The surface that this antibody covered had three parts: a helical face lined with arginines and glutamines, a long glycine-rich loop, and a set of strands and turns where a tryptophan and several isoleucines lay near acidic side chains. It belonged to the bacterial UPF0102 protein UY78_C0012G0010, and the binder was an antibody Fv.

The target sequence: MPSPKRQIGDLGEGVACKYLETKGFRILERNYLRKWGEIDIVAEKAKTLYFVEVKTVSREPREMAASPISRGEPGSGHRPEENVHYRKVQRLRRAIQTYILDRKIKDSQEWQFDIVCVYLDEANKKAKVEVLENIIL

The starting design: VH: QITLKESGPTLVKPTQTLTLTCTVSGFSVSRREVNWIRQPPGKALEWLGVIYQGDYKYYNAAFMSRLTITKDNSKNQVVLTMNNMDPVDTATYYCARRSLSNLLGGLAYWGQGTLVTVSS VL: DIQMTQSPSSLSASVGDRVTITCKASQDIEDDLAWYQQKPGKAPKLLIYDASRRLTGVPDRFSGSGYGTDFTFTISSLQPEDIATYFCQQNYNIQWTFGQGTKLEIK

The two are predicted to dock like this:
């Protein structure tokens, strides 16, 4: 039996999959794991491949999505937070790259990375979903 | 088929502004990054900068004061602007991107490059 | 910035020879290193990424190894078409840097 924390995460991932299906996505895979990273959901819609991280959260989960730089304002790569963010994203890039190679996906395939935030109210069997689309990798 | 192609002037006078356009095909600049790299004749490659989707960008710090990279999603183009050109800026300029199958790796797709000469 | 130093700067070898080129990073870059081949008048061609992984379509005679600061690129049996300059490049941090290159010639 998984831990209570794992059970909550599994429920959140289930909610995310259901949400995506109601929006016309087809779920291709769940829980793609490698030693250097994982992809929670791989989905498809309109010939675009979606790599999805699911966060089952109590509040605004902006840490991964927040760019250390602003739109239109070039970063220099010299601030510590810029390279910390770059290195954090590298692990996810490695997981996605492994998936692409494992499934022999063509280089012409359109793709993006999204974060699906799931806010659970288990007592009332309600869920709210927020999607952070097209995260920079 | 993924392609990138650089276009713009091949001769620029010192102090003038260089503008180069990278026109891409087989992918959308609204969803993929494009890098600019240059190579002075007989010398090492120099990374100039990158522009990602959503207009997020990083420049090589050595060029920060005179470099601008922008994009036009509707034309599927990325534009490099470099102010105050000097003869030492003579180089072949490339646009390039990573491949999907090696996101961590280097640059798998390159334009053919365009030689820009800076002289009186 | 991370400096990438290659050696040798040039070398000459015969067809069939084993050729080795090294690249040293000024700090630990894990395996975030790529190798390129550039023929005269052409854009660079990516051969190796993640220090040791061959891009699809790259002949088996090309290989790479290393982790941390010391990296090696090898051509196991040199062919006439391998005349080129070879570069390493780190992508460990945002400020990507290239080695100065190794010019390879056939005797």
């Amino acid at each position: 039996m998984p831990s209570p924390k794992r059970q909550i995460g599994d429920l959140g991932e289930g909610v995310a999959c259901k949400y995506l299906e109601t929006k016309g996505f087809r779920i291709l895979e769940r829980n793609y794991l490698r030693k250097w990273g994982e992809i929670d959901i791989v989905a498809e819609k309109a010939k675009t491949l979606y790599f999805v991280e699911v966060k089952t959260v109590s509040r605004e989960p902006r840490e991964m999505a927040a760019s250390p730089i602003s739109r239109g304002e070039p970063g220099s790569g010299h601030r510590p937070e810029e390279n910390v963010h770059y290195r954090k994203v590298q692990r996810l890039r490695r997981a996605i790259q492994t998936y692409i190679l494992d499934r022999k996906i063509k280089d012409s395939q359109e793709w993006q990375f999204d974060i699906v935030c799931v806010y659970l109210d288990e007592a009332n069997k309600k869920a709210k979903v927020e999607v952070l689309e097209n995260i920079i990798l | 088929q993924i392609t990138l192609k650089e276009s713009g002037p091949t001769l620029v006078k010192p102090t003038q502004t260089l503008t180069l356009t990278c026109t891409v095909s087989g992918f959308s600049v609204s969803r993929r990054e494009v890098n600019w790299i240059r190579q002075p004749p007989g010398k090492a490659l120099e990374w100039l900068g990158v522009i990602y989707q959503g207009d997020y960008k990083y420049y090589n710090a050595a060029f920060m004061s005179r470099l601008t990279i922008t994009k036009d999603n509707s034309k599927n183009q990325v534009v490099l602007t470099m102010n105050n050109m000097d003869p030492v800026d003579t180089a072949t300029y490339y646009c390039a991107r990573r491949s999907l199958s090696n996101l961590l790796g280097g640059l798998a797709y390159w334009g053919q490059g365009t030689l820009v000469t800076v002289s009186s | 910035d991370i400096q990438m130093t290659q050696s040798p700067s040039s070398l000459s070898a015969s067809v069939g020879d084993r050729v080795t080129i090294t690249c040293k990073a000024s700090q630990d870059i894990e395996d975030d290193l790529a190798w390129y081949q550039q023929k005269p008048g052409k854009a660079p061609k990516l051969l190796i990424y993640d220090a040791s992984r061959r891009l699809t379509g790259v002949p088996d005679r090309f290989s790479g190894s290393g982790y941390g600061t010391d990296f090696t690129f090898t051509i196991s049996s040199l062919q006439p078409e391998d005349i080129a300059t070879y570069f390493c490049q780190q992508n460990y941090n945002i400020q990507w840097t290239f080695g100065q290159g190794t010019k390879l010639e056939i005797k």

Every verdict on binding here was computed from the interface of a predicted structure, and nothing was measured. Binder residues carry HC for heavy chain or LC for light chain, and the rest are the target's. Numbering runs sequentially along each chain and follows no antibody scheme.

## Design 1: LC Asp32→Tyr

We begin in CDR-L1, where LC Asp32→Tyr replaced an acid that formed a salt bridge with Arg87. This design was predicted to bind better and became the running best. The tyrosine lay against Gln90 and Arg94, while neighbouring LC Glu30 also lost its bridge to Arg87. Covering the long side chains of the helix with a ring was probably worth more than those charge pairs.

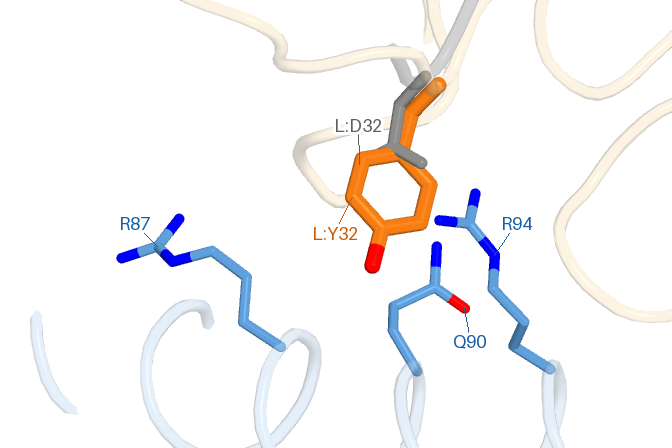
LC Asp32→Tyr, with the old side chain in gray, the new one in orange, and the target's Arg87, Gln90 and Arg94 in blue. These views use one predicted model apiece and draw its polar contacts as dashes; only those that persist from model to model count as bonds in the text.

## Design 2: HC Asp55→Thr

In CDR-H2, HC Asp55→Thr changed a residue whose backbone hydrogen-bonded to that of Gly72. Predicted binding stayed about the same, and the mutation was left behind. Threonine only grazed Gly72 and Glu73, so the bond seemed dispensable, or was offset by new contacts elsewhere.

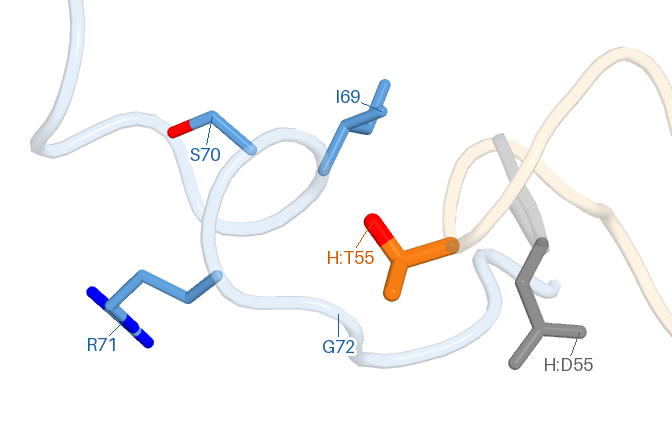
HC Asp55→Thr beside the target's Ile69, Ser70, Arg71 and Gly72.

## Design 3: HC Leu104→Val

HC Leu104→Val shortened a CDR-H3 residue that rested on Gln90, Arg93, Arg94 and Gln97, with a backbone hydrogen bond to Gln90. The result was predicted to bind better and took over as the running best. Valine kept most of that packing and added a backbone hydrogen bond to Gln97. The smaller side chain may have let the loop settle more comfortably on the helix.

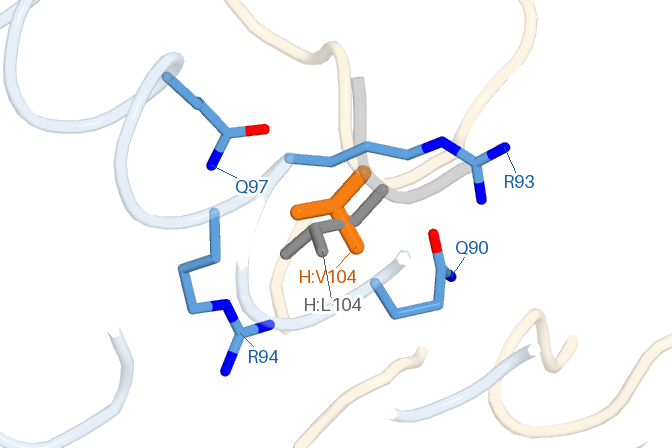
HC Leu104→Val with the target's Gln90, Arg93, Arg94 and Gln97.

## Design 4: HC Ser99→Tyr

In the same loop, HC Ser99→Tyr enlarged a residue that only brushed Asp107. This one was predicted to bind far worse and was dropped. The tyrosine made no more contact than the serine had, and HC Tyr52 lost its hold on Arg93. The bulk may have disturbed the loops, though the contacts did not explain so large a loss.

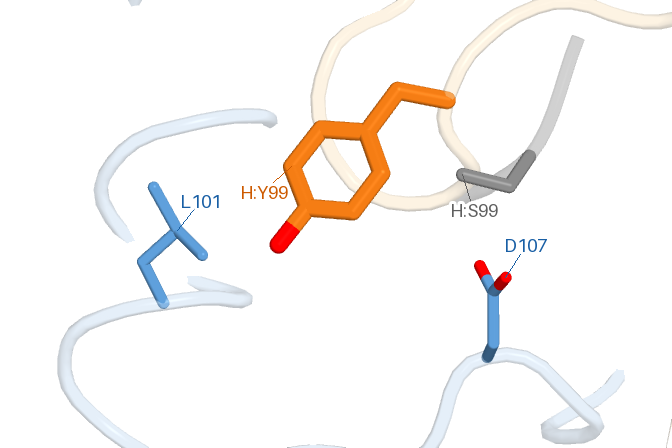
HC Ser99→Tyr near the target's Leu101 and Asp107.

## Design 5: HC Tyr59→Leu

HC Tyr59→Leu altered a CDR-H2 residue that leaned on Pro74 and bonded backbone to backbone with Gly75. The design was predicted to bind about as well as the running best, which stayed in place. Leucine preserved both interactions, suggesting that neither needed an aromatic ring.

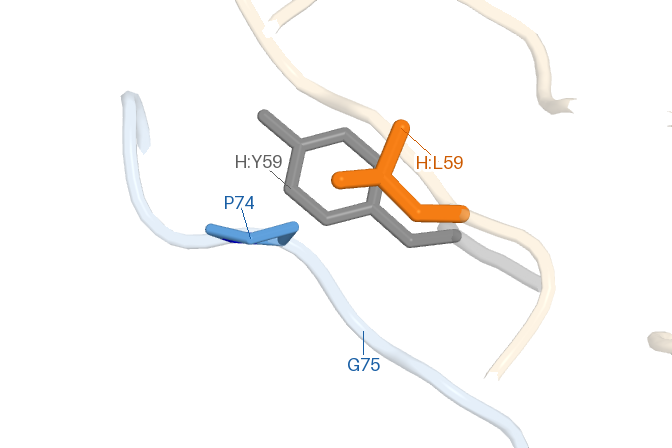
HC Tyr59→Leu with the target's Pro74 and Gly75.

## Design 6: HC Tyr56→Asp

Nearby, HC Tyr56→Asp removed a ring whose only steady partner in the running best was Ile69. The prediction for binding hardly moved, and tyrosine was retained. Aspartate found no lasting contact with the target. With the ring so lightly engaged in this pose, there was presumably little to lose.

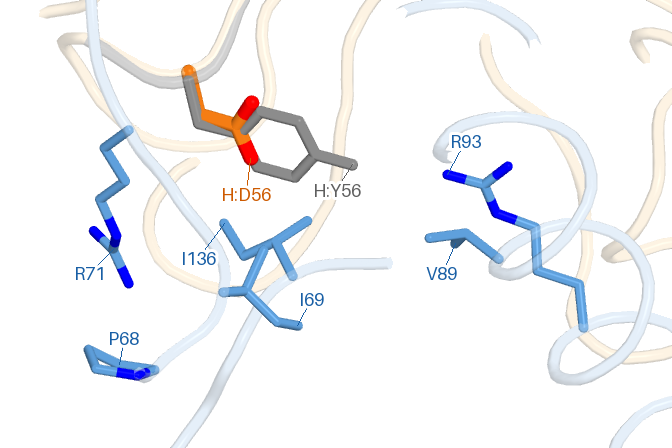
HC Tyr56→Asp among target residues including Ile69, Arg71 and Ile136.

## Design 7: HC Asn102→Asp

Back in CDR-H3, HC Asn102→Asp put a negative charge on a residue that just reached Gln97. The design was predicted to bind worse and was set aside. Aspartate merely skimmed Arg93, which gained a salt bridge with HC Glu33 and lost its contacts with HC Tyr52. A charge without a firm partner of its own may have been costly to bring to the interface.

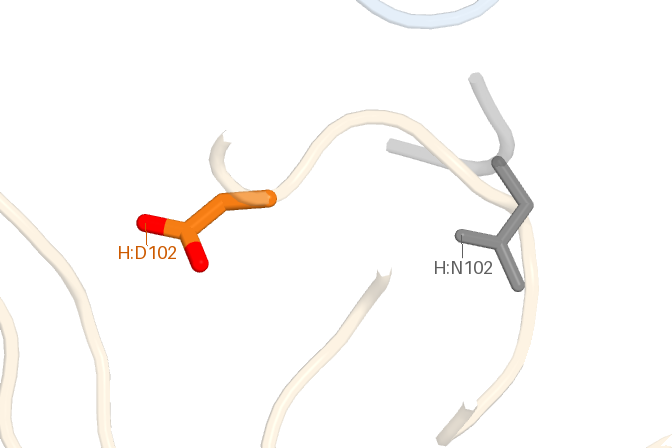
HC Asn102→Asp, with the old binder laid onto the new pose and no target residue near enough to draw.

## Design 8: HC Asn102→Ser

HC Asn102→Ser exchanged the same asparagine, at the fringe of Gln97, for a smaller neutral residue. Predicted binding was essentially unchanged, so the running best stood. Serine touched Gln97 just as lightly. That pointed to the added charge, more than the missing amide, as the trouble with aspartate.

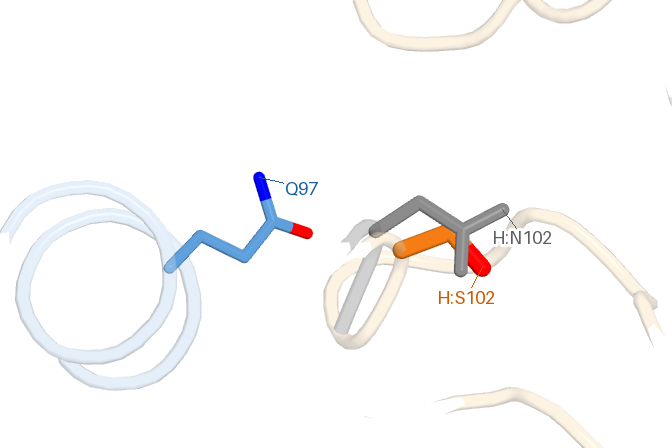
HC Asn102→Ser beside the target's Gln97.

## Design 9: HC Lys57→Ile

HC Lys57→Ile took the charge off a CDR-H2 residue that lay against Pro74 and shared a backbone hydrogen bond with Gly75. It was predicted to bind neither better nor worse, and was not kept. Isoleucine lost the proline contact but held the backbone bond, which was probably the more useful interaction.

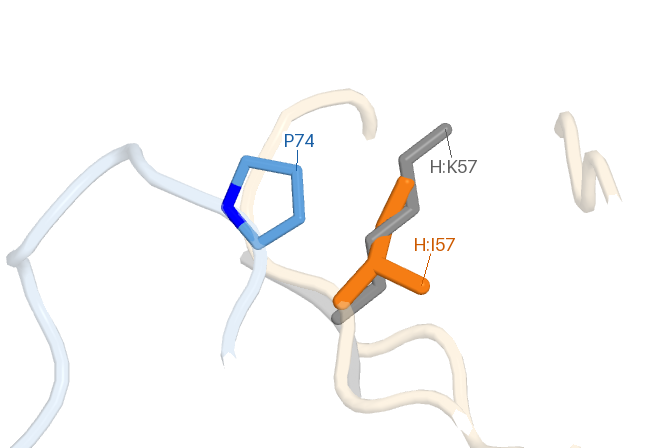
HC Lys57→Ile next to the target's Pro74.

## Design 10: HC Arg31→Tyr + HC Arg32→His

Now to CDR-H1, where HC Arg31→Tyr + HC Arg32→His replaced adjacent arginines. The first had a salt bridge with Glu110 and a hydrogen bond to Gln112, the second rested on Trp111, and both bonded to the Trp111 backbone. Together the mutations gave a design predicted to bind better, the new running best.

The tyrosine lay across Thr48 and Glu110 with a backbone hydrogen bond to Trp111, and the histidine bonded to the backbone of Gln109. Further away, HC Ile2 met Asp107, and CDR-H2 gained backbone bonds to Arg71 and Gly72. Rings may have fitted this patch better than long, flexible arginines, but this design alone could not divide the credit.

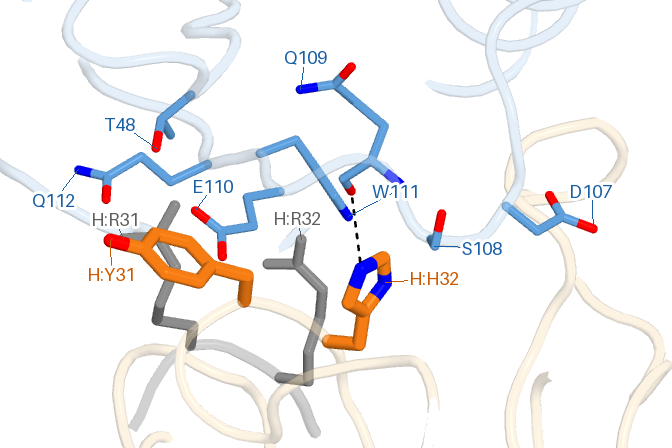
HC Arg31→Tyr + HC Arg32→His with the target's Thr48 and the stretch from Asp107 to Gln112.

## Design 11: HC Ser101→Glu

HC Ser101→Glu placed an acid in CDR-H3 where serine touched Leu101. In predicted binding it was about level with the running best, and it went no further. Glutamate still met Leu101 and added a backbone hydrogen bond to Gln97, but HC Val104 came away from Arg93. Gains and losses may simply have cancelled.

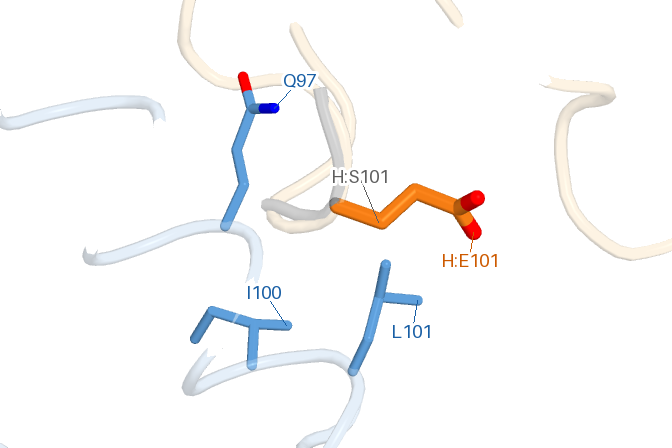
HC Ser101→Glu with the target's Gln97, Ile100 and Leu101.

## Design 12: HC Gln53→Lys + HC Leu100→Phe

HC Gln53→Lys + HC Leu100→Phe changed two loops at once. The CDR-H2 glutamine had bonded to the Trp111 backbone, while the CDR-H3 leucine nestled among Ile100, Asp107 and Trp111. The pair was predicted to bind far worse, and neither mutation was carried forward.

Lysine bonded to Asn134 and touched Ile136, and phenylalanine extended the leucine's contacts to Ile105 and Gln109. Meanwhile, CDR-H1 lost its contact with Thr48 and its bonds to Gln109 and Trp111. Either mutation could have dislodged that loop, so the extra local contacts may have come at a neighbour's expense.

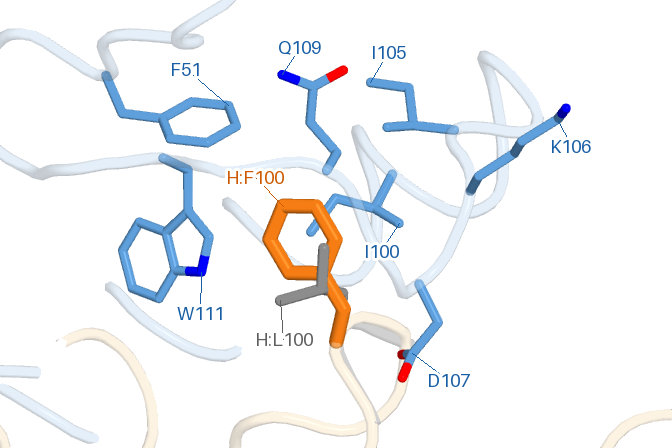
HC Leu100→Phe among target residues including Ile100, Ile105, Asp107, Gln109 and Trp111.

## Design 13: HC Tyr56→Met

HC Tyr56→Met revisited a ring that by now spread over Ser67, Ile69, Ser70, Arg71, Ile135 and Ile136. With methionine the antibody was predicted to bind worse, so tyrosine stayed. The new side chain reached the isoleucines and Arg71 but neither serine. Aspartate had been tolerated here when the ring touched little, so the tyrosine's value apparently depended on how fully the pose engaged it.

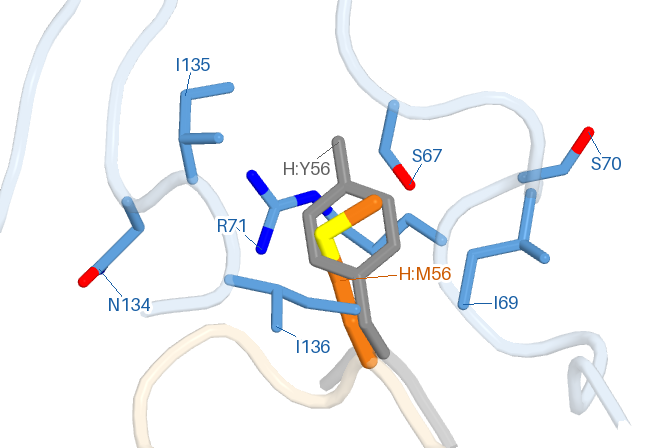
HC Tyr56→Met with target residues including Ser67, Ile69, Ser70, Arg71, Ile135 and Ile136.

## Design 14: HC Tyr31→Arg + HC Arg98→Val

HC Tyr31→Arg + HC Arg98→Val removed the ring from Thr48 and Glu110, along with a CDR-H3 arginine that bonded to the Leu137 backbone while sitting near the like charge of Arg93. Predicted to bind far worse, the design was discarded. The restored HC Arg31 regained its links to Glu110, Trp111 and Gln112, but valine made no stable contact. Any relief from charge repulsion seemed too small to repay what the two mutations gave up.

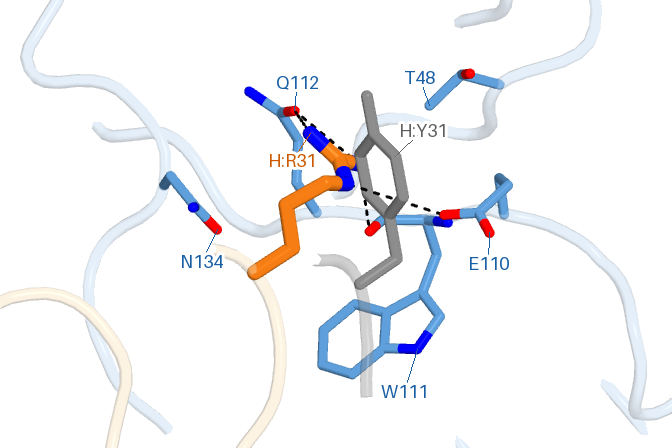
HC Tyr31→Arg with the target's Thr48, Glu110, Trp111, Gln112 and Asn134.

## Design 15: HC Tyr31→Arg

HC Tyr31→Arg then came alone, again taking the ring off Thr48 and Glu110. It was predicted to bind worse, and the running best held. The salt bridge to Glu110 returned, but HC His32 lost its bond to Gln109. Tyrosine therefore appeared to suit this position better, at least beside histidine. Because the loss was smaller than in the previous design, HC Arg98 probably contributed as well.

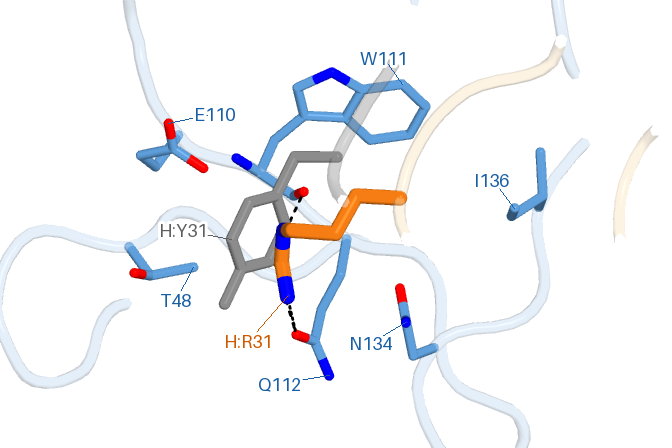
HC Tyr31→Arg with the target's Thr48, Glu110, Trp111, Gln112, Asn134 and Ile136.

## What the predictions favored

The best overall was design 10, carrying LC Asp32→Tyr + HC Leu104→Val + HC Arg31→Tyr + HC Arg32→His. It was predicted to bind far better than the start, with a confidently modelled interface.

Its sequence: VH: QITLKESGPTLVKPTQTLTLTCTVSGFSVSYHEVNWIRQPPGKALEWLGVIYQGDYKYYNAAFMSRLTITKDNSKNQVVLTMNNMDPVDTATYYCARRSLSNLVGGLAYWGQGTLVTVSS VL: DIQMTQSPSSLSASVGDRVTITCKASQDIEDYLAWYQQKPGKAPKLLIYDASRRLTGVPDRFSGSGYGTDFTFTISSLQPEDIATYFCQQNYNIQWTFGQGTKLEIK

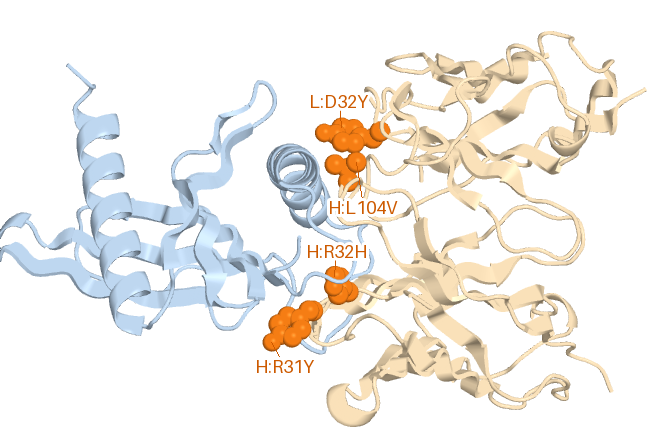
The whole final complex, with the target in pale blue, the binder in pale orange, and side chains that differ from the start as orange spheres.

So what did this target want? On the helix, the predictions favored an aromatic ring at LC 32 over Gln90 and Arg94, and a compact hydrophobic residue at HC 104. By Thr48 and Glu110, they favored tyrosine at HC 31, alongside a histidine at HC 32 that was never tested alone. Both tyrosines outperformed residues that made salt bridges.

HC Leu100 and HC Leu103 covered the hydrophobic patch around Trp111, and HC Arg98 seemed worth keeping for its reach to Leu137. Along the glycine-rich loop, the final pose favored a broad ring at HC 56, whereas HC 57 and HC 59 bonded through their backbones and tolerated aliphatic replacements.

The predictions argued against bulk at HC 99, an acid at HC 102, and lysine at HC 53 combined with phenylalanine at HC 100. Overall, they favored side chains that lay closely on the target while leaving the neighbouring loops well seated.